The surface this binder covers is mainly one face of a helix in a TetR family transcriptional regulator from Sandaracinus amylolyticus. It runs from a tryptophan, past a valine, a leucine and a glycine, to a polar stretch of serine, glutamate and arginine.

Target: MGSKRAKKKPSVKSKTREEPRRRVPERTRETLIAAAAALFHEQGLDAPSLDAICERAGYTRGAFYVHFASRDELVGAVVEKAMKDFLDAIVAEGAGDLRSIVAAFVKAVEEGRFPVSQRMRASQVLEACARSWELTVKYLGVMVSARERLAEVLRTSQAAGVVREDLRAEPIADMLLALVMGAQIATQLGAPYDARAVEAELMRMLEPPDGERRRRRGA

Starting design, a 92-residue minibinder: MSLFDRAEELLDQIENEEDFEEVEELSKELFDTLFEIAKTEDLSEEDMEYLKNSAIEIYAYVQMMDNNPENRKEIVKKIVKKGREVLKRLRR

Structure prediction before any mutation:
Amino acid sequence: MGSKRAKKKPSVKSKTREEPRRRVPERTRETLIAAAAALFHEQGLDAPSLDAICERAGYTRGAFYVHFASRDELVGAVVEKAMKDFLDAIVAEGAGDLRSIVAAFVKAVEEGRFPVSQRMRASQVLEACARSWELTVKYLGVMVSARERLAEVLRTSQAAGVVREDLRAEPIADMLLALVMGAQIATQLGAPYDARAVEAELMRMLEPPDGERRRRRGA
Amino acid sequence: MSLFDRAEELLDQIENEEDFEEVEELSKELFDTLFEIAKTEDLSEEDMEYLKNSAIEIYAYVQMMDNNPENRKEIVKKIVKKGREVLKRLRR
């Protein structure tokens, strides 16, 4: 029922930045989310009390209730941020072909930006989803969107002759998503993950059968 | 106003909204309303599964809208169409 704040949404840029009207509450909210995510990573999803989260963030319970109605609402916000960060890591905005997407992923891994949710483990996201079908709906919706995006990129790459045309785009997109999810789990467990080597073999498998001859003739 | 009436009102607003940031905010309200329907209405298991699968599809469309600026209008139409189909089925 609430406030009509959304109607003032700065699609109209009422300040120098849309962010000014969100600056103070956004900083507090983001700080609570970050503190919660860190404690969840350290202690698991259930152990940190609301008081511990507030103390870690530097805020009182009163300040917390300005932004969240309950601890469960905060958990949901942490999970939603993890899902958004995961999508951003998989399907970078502006990437128009498979090679660009894979290159961006390798760079993110090498720069320590993957897994994006270093403060919350993949297993904790799945645990939260198992206890909330609302979060499950959102998680699966993000995955479906990423799959459709990757399949579109694969079809474009096939038309451009970069990816072999005898493959079905949709199952390959499913395989790529599974690969990224596995990489996230492996890196969160501290296993070495050579993203550059994986990329090289992946592209070799997906290239047209005479890709080496084309490269040598190239140019 | 019933939750179903609220959801239909939100779908009408989404259909007529030109600002895609506002479409996102309206979609959040729509999801909250659908989730409240799931919690408070006495839906059969079949209808609950239908609602869940439909919400997944709608949420995916919202995410695709951000990634497909040139197709945003068509994606909004799919959101509205699917949302209305859900409500028509569940209101009975």

The structures and binding effects described here are all inferred by computation, and none has been observed experimentally. Each round alters the template, the best design so far. Below, residues numbered under 80 are the binder's, and the rest are the target's.

## Round 1: position 35

Isoleucine in place of Phe35, on the binder's second helix, is predicted to leave binding about unchanged. Phenylalanine lies against the target's Glu134, Val137 and Lys138, whereas isoleucine meets Trp133 and Glu134. The binder shifts and Phe31 takes over Val137 and Lys138, perhaps compensating, although Leu51 and Ala55 lose contacts. The starting design remains the template.

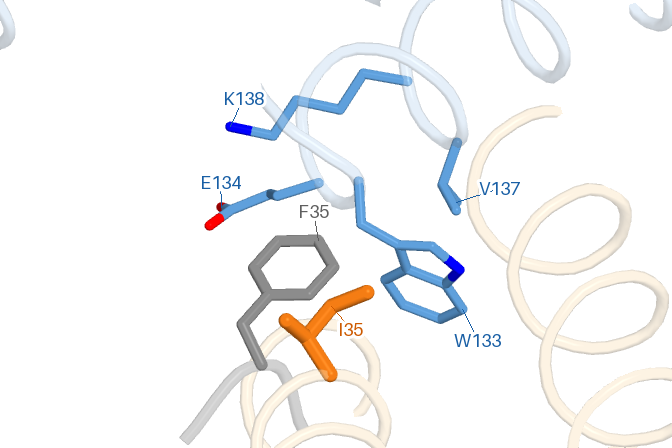
Isoleucine (new, orange) in place of Phe35 (old, gray), with the target's Trp133, Glu134, Val137 and Lys138 in blue. Throughout, dashed lines are the polar contacts of just the one model drawn; some don't hold up in repeat predictions, and the text doesn't count them.

## Round 2: position 48

Phenylalanine in place of Met48, on the third helix, is predicted to boost binding greatly. Both side chains touch the target's Trp133, but a rigid aromatic ring probably suits the broad indole better than a flexible chain does. Although Leu51 loses touch with Trp133, this design becomes the template.

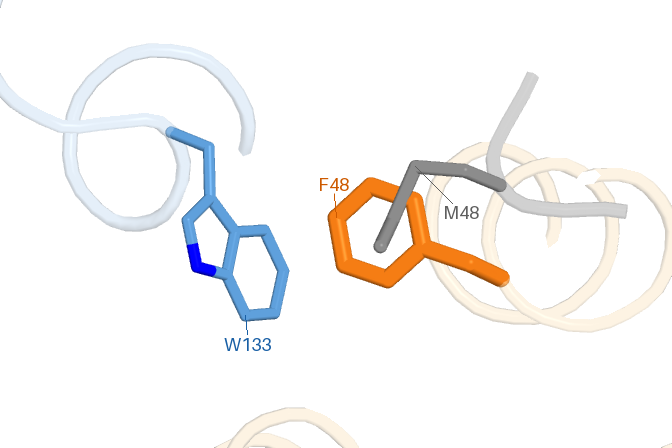
Phenylalanine in place of Met48, beside the target's Trp133.

## Round 3: position 67

With arginine in place of Asn67, the design is expected to be a much weaker binder. This loop asparagine only grazes the target's Asp88, Ser145 and Arg149. Arginine forms a salt bridge with Asp88, while Gln63 leaves Ser145. Exposed charge pairs often earn little, since water already satisfies both partners. The swap is dropped.

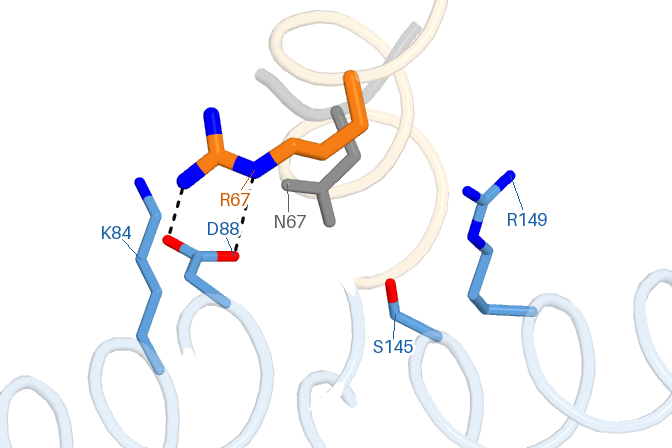
Arginine in place of Asn67, near the target's Asp88, Ser145 and Arg149.

## Round 4: positions 56, 57 and 67

Valine in place of Ile56, tyrosine in place of Glu57 and histidine in place of Asn67 are together predicted to weaken binding sharply. Valine keeps the target's Val137 and Leu140, tyrosine gains Val144, and histidine skims Asp88. Elsewhere, Phe35 leaves Val137, Gln63 leaves Ser145, and Lys39 loses its salt bridge to Glu134. Those losses may outweigh the gain, and the template stands.

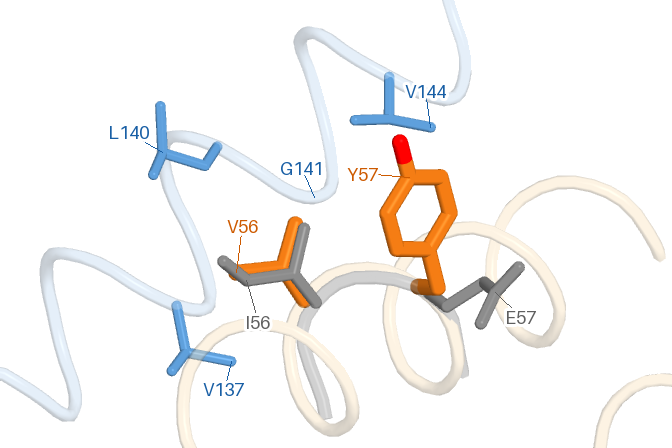
Valine in place of Ile56 and tyrosine in place of Glu57, near the target's Val137, Leu140 and Val144.

## Round 5: position 59

Histidine in place of Tyr59 is predicted to diminish binding. Both rings, on the third helix, hydrogen-bond to the target's Glu80 and rest on Lys138 and Gly141, so the contacts do not explain the difference. Tyrosine stays.

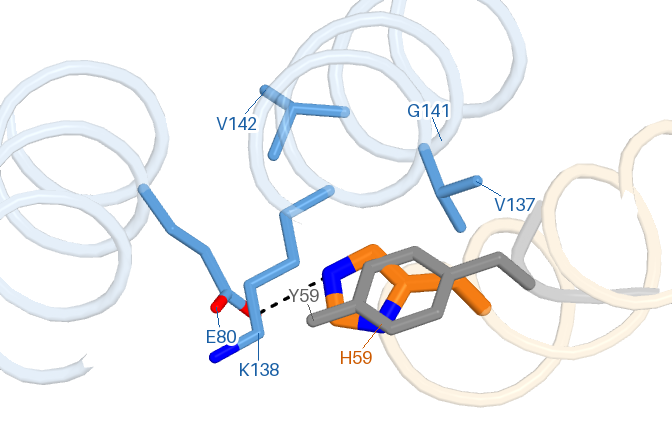
Histidine in place of Tyr59, with the target's Glu80, Lys138 and Gly141.

## Round 6: position 59

Alanine in place of Tyr59 is predicted to diminish binding severely. The Glu80 hydrogen bond disappears, and the methyl group scarcely reaches Val137 and Gly141. Glycine leaves a hollow on the target helix, which tyrosine plausibly fills well, histidine less well and alanine hardly at all. Tyrosine is again retained.

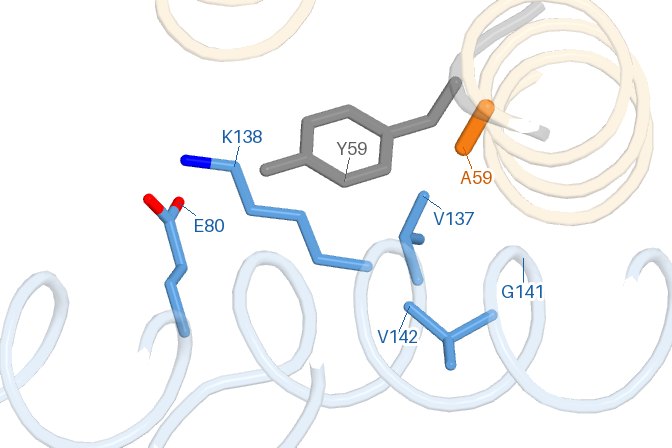
Alanine in place of Tyr59, with the target's Glu80, Val137 and Gly141.

## Round 7: positions 21, 35 and 64

With aspartate in place of Glu21, isoleucine in place of Phe35 and asparagine in place of Met64, the design is expected to be a stronger binder. Position 21 makes no lasting target contact. Isoleucine gives up Val137, Phe31 gains Val137 and Lys138, and Lys39 gains Trp133, while Gln63 leaves Ser145.

On the third helix, methionine merely leans on the target's Ser145 and Glu148, whereas asparagine hydrogen-bonds to both and to Arg149. An amide, which both donates and accepts, suits this polar patch, though its contribution is not isolated. All three swaps enter the template.

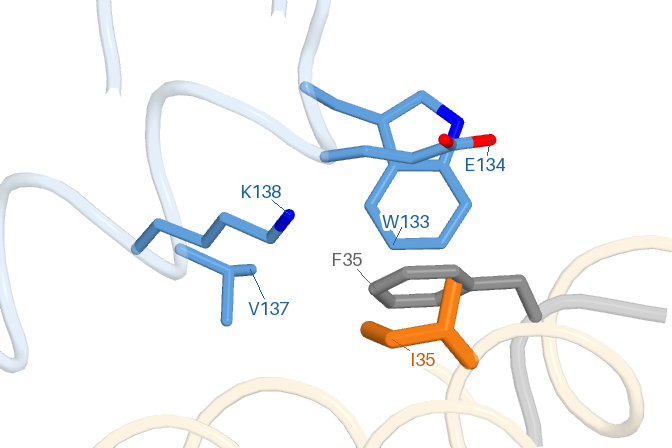
Isoleucine in place of Phe35, with the target's Trp133, Glu134, Val137 and Lys138.

## Round 8: positions 31, 35 and 60

Leucine in place of Phe31, serine in place of Ile35 and threonine in place of Ala60 are predicted to weaken binding greatly. The binder shifts. Serine adds a hydrogen bond to the target's Glu134, but leucine abandons Val137 and Lys138. Threonine only brushes Gly141, Val144 and Ser145, where alanine sits snugly, so its branch may hold the helices apart. None is kept.

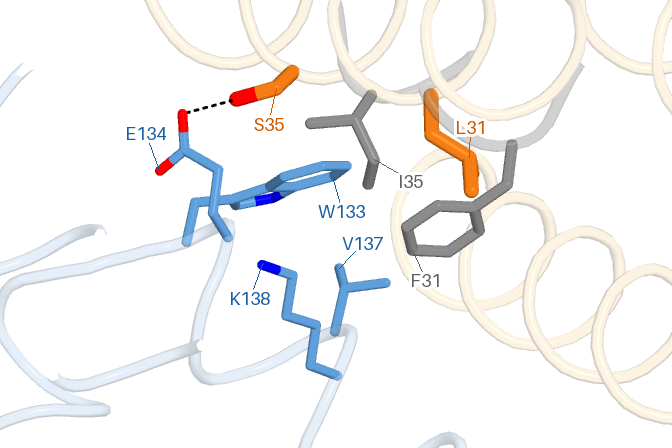
Serine in place of Ile35 and leucine in place of Phe31, near the target's Trp133, Glu134, Val137 and Lys138.

## Round 9: positions 52, 54 and 63

A much weaker binder is expected with phenylalanine in place of Lys52, threonine in place of Ser54 and valine in place of Gln63. Phenylalanine adds the target's Leu140 to Trp133 and Val137, and position 54 stays off the interface. Valine trades Leu87 and a backbone hydrogen bond with Arg149 for contact with Lys84 and Ser145. Asn64 also loses two hydrogen bonds, suggesting that extra packing cannot repay a disrupted polar network. The template holds.

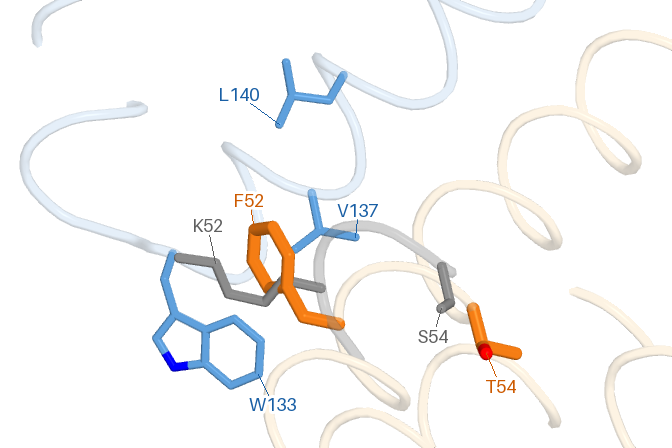
Phenylalanine in place of Lys52 and threonine in place of Ser54, with the target's Trp133, Val137 and Leu140.

## Round 10: position 67

Histidine in place of Asn67, now alone, is predicted to weaken binding. Asparagine has no steady contact in this template, while histidine presses on the target's Arg149. Gln63 loses its backbone hydrogen bond with that arginine and bonds to Lys84 instead, apparently a poor exchange. Asparagine stays.

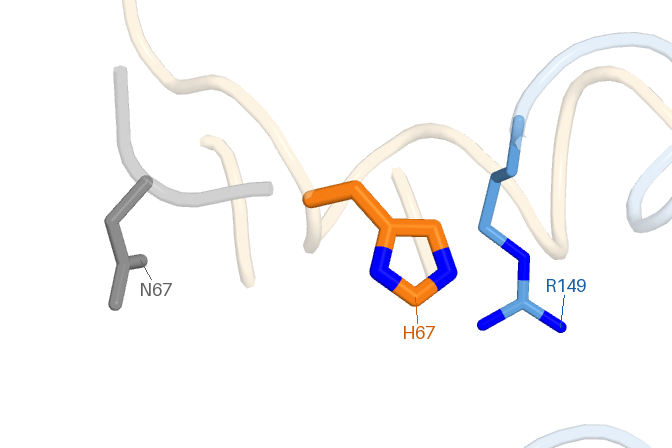
Histidine in place of Asn67 beside the target's Arg149, with the old binder overlaid on the new pose.

## Round 11: positions 31, 60 and 63

Leucine in place of Phe31, threonine in place of Ala60 and threonine in place of Gln63 are predicted to diminish binding drastically. The replaced residues touch the target at Val137, Gly141 and Leu87 respectively, among others. The variant has no reliable modelled position, so its contacts cannot be read. It is discarded.

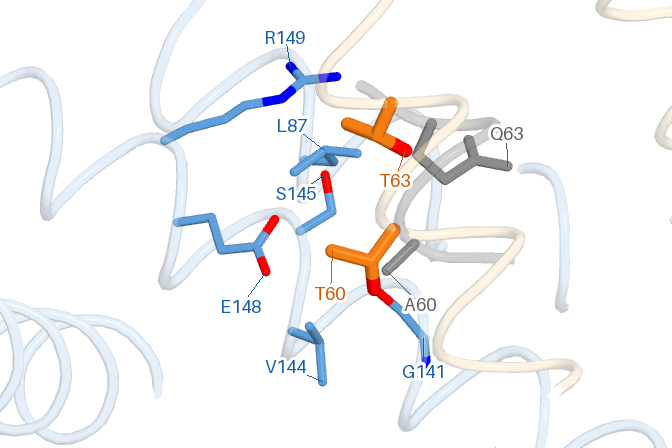
Threonines in place of Gln63 and Ala60, overlaid on the earlier pose near the target's Leu87, Gly141 and Arg149.

## Round 12: positions 38, 48 and 64

With methionine in place of Ala38, leucine in place of Phe48 and glutamine in place of Asn64, a far weaker binder is expected. Position 38 still touches the target's Trp133, but leucine does not. Glutamine, one carbon longer than asparagine, makes none of its hydrogen bonds, and Asp32 nears the like-charged Glu134. Both ends of the interface seem to suffer, and the template is unchanged.

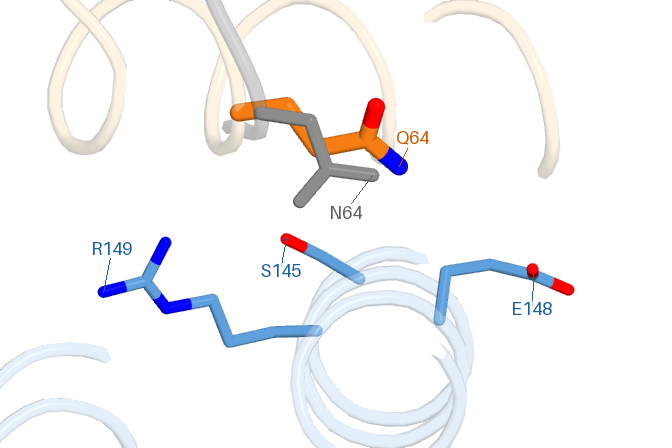
Glutamine in place of Asn64, with the target's Ser145, Glu148 and Arg149.

## Round 13: positions 55, 63 and 64

Valine in place of Ala55, lysine in place of Gln63 and glycine in place of Asn64 are predicted to weaken binding substantially. Valine sits more firmly on the target's Val137, but lysine and glycine only graze Ser145. Losing Leu87 and both positions' hydrogen bonds is a likely cause, and glycine may also loosen the helix. The swaps are dropped.

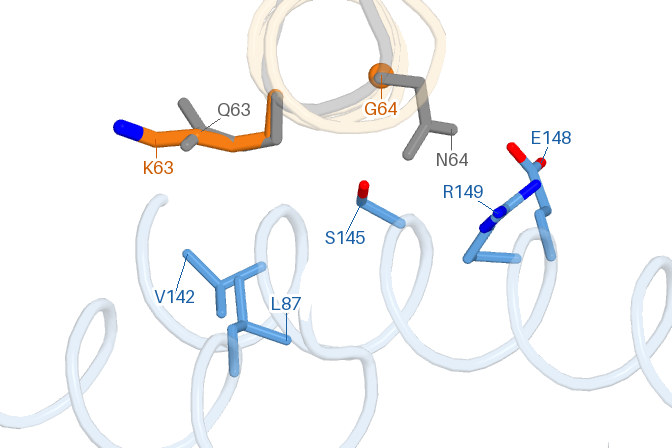
Lysine in place of Gln63 and glycine in place of Asn64, near the target's Leu87, Ser145 and Arg149.

## Round 14: positions 38, 39 and 60

Leucine in place of Ala38, methionine in place of Lys39 and aspartate in place of Ala60 are predicted to diminish binding sharply. No dependable pose emerges. Methionine cannot replace lysine's salt bridge to the target's Glu134, and aspartate would put a charge in the tight space over Gly141 and Val144. Either could matter, and the template stands.

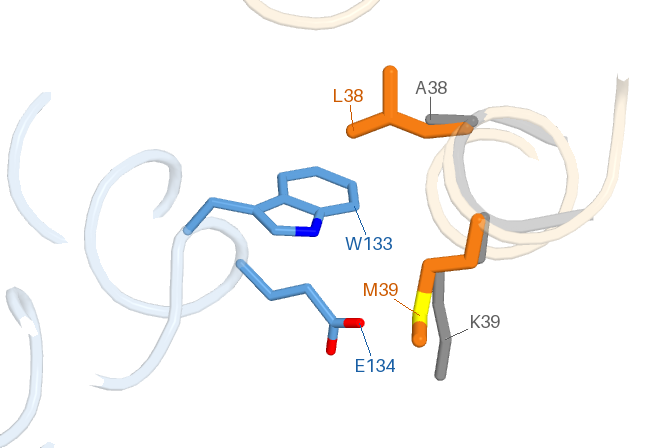
Methionine in place of Lys39 and leucine in place of Ala38, overlaid on the earlier pose by the target's Trp133 and Glu134.

## Round 15: positions 31, 39 and 60

Isoleucine in place of Phe31, phenylalanine in place of Lys39 and glutamine in place of Ala60 are expected to give a much weaker binder. Its placement is again uncertain. The swaps remove the ring over the target's Val137 and the charge facing Glu134, and may crowd Gly141. None carries forward.

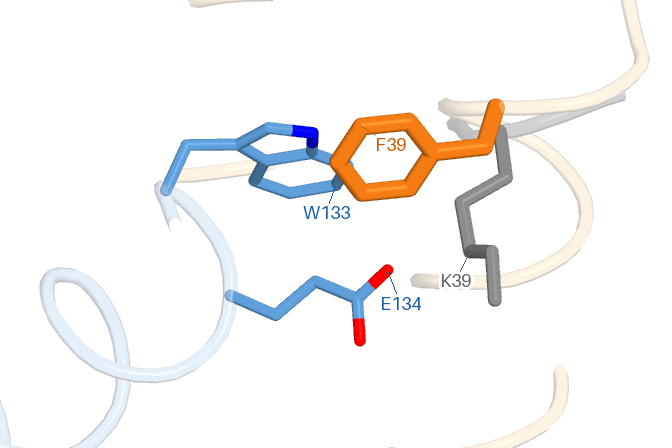
Phenylalanine in place of Lys39, overlaid on the earlier pose by the target's Trp133 and Glu134.

## Round 16: positions 38, 48 and 63

Isoleucine in place of Ala38, valine in place of Phe48 and tryptophan in place of Gln63 are predicted to weaken binding greatly. Isoleucine keeps the target's Trp133, but valine falls short of it. Tryptophan spreads over Lys84, Leu87, Val142 and Ser145 without the Arg149 hydrogen bond, and Lys52 leaves Val137. The broader contact apparently cannot offset these losses, so the template remains.

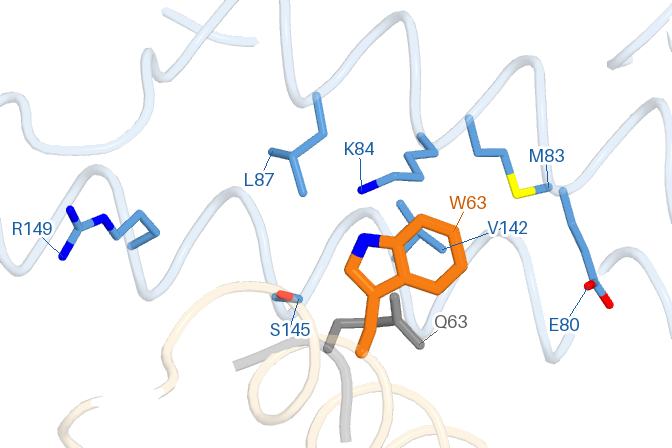
Tryptophan in place of Gln63, among the target's Lys84, Leu87, Val142 and Ser145.

## Round 17: position 56

Leucine in place of Ile56 is predicted to diminish binding steeply. Isoleucine, on the third helix, bridges the target's Val137 and Leu140, while leucine leaves Val137 for Gly141. The two are isomers, so shape is the likely issue. Isoleucine stays.

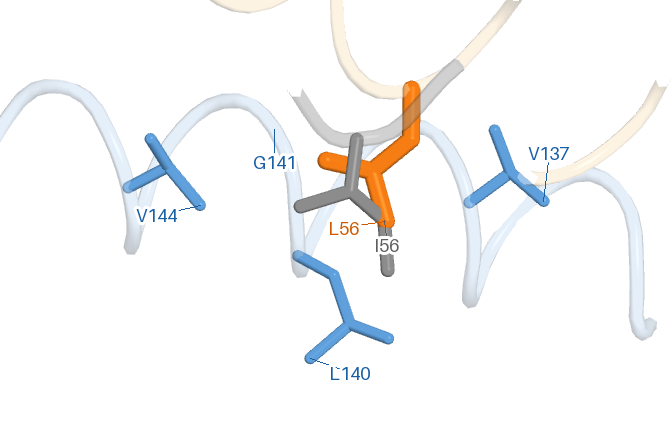
Leucine in place of Ile56, with the target's Val137, Leu140 and Gly141.

## Round 18: positions 13, 35 and 64

With glutamate in place of Gln13, phenylalanine in place of Ile35 and methionine in place of Asn64, the design is expected to be a weaker binder. Position 13 lies off the interface. Phenylalanine regains the target's Val137, but Phe31 loses its contacts, and methionine rests on Ser145 and Glu148 without hydrogen bonds. This supports the pairing of Ile35 and Asn64 without separating them, and both stay.

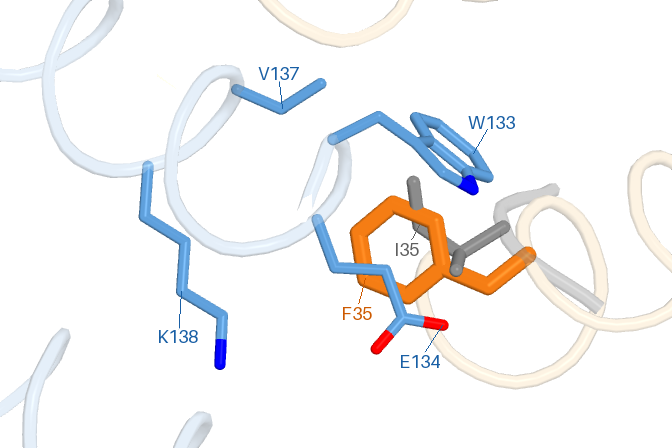
Phenylalanine in place of Ile35 near the target's Trp133, Glu134 and Val137, with the old binder overlaid on the new pose.

## What the target wants

The best design is the round 7 template, carrying Asp21, Ile35, Phe48 and Asn64. It is expected to be a far stronger binder than the starting design, and its modelled interface is confident.

Final design: MSLFDRAEELLDQIENEEDFDEVEELSKELFDTLIEIAKTEDLSEEDFEYLKNSAIEIYAYVQNMDNNPENRKEIVKKIVKKGREVLKRLRR

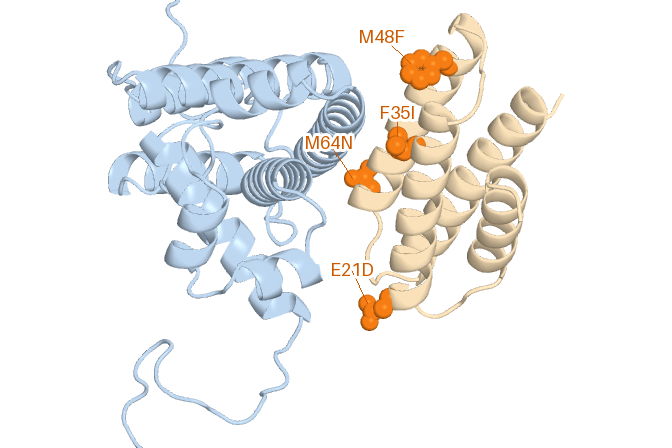
The final complex, with the target pale blue, the binder pale orange and side chains that differ from the start as orange spheres.

Around the target's Trp133, the predictions favor an aromatic ring at binder position 48, supported by Ile35, Ala38, Lys52 and Lys39, which also pairs with Glu134. In the middle, they favor isoleucine at 56 across Val137 and Leu140, and tyrosine at 59 covering Gly141 and reaching Glu80. Evidence from combined swaps also points to phenylalanine at 31, a small residue at 60, glutamine at 63 and asparagine at 64, the last bonding to Ser145, Glu148 and Arg149.

They disfavor shrinking Tyr59, reshaping Ile56 and putting arginine or histidine at 67. Designs that enlarge Ala60 or replace Gln63 also fare badly, though always alongside other swaps. A new contact is a poor predicted bargain here when it disturbs those already in place.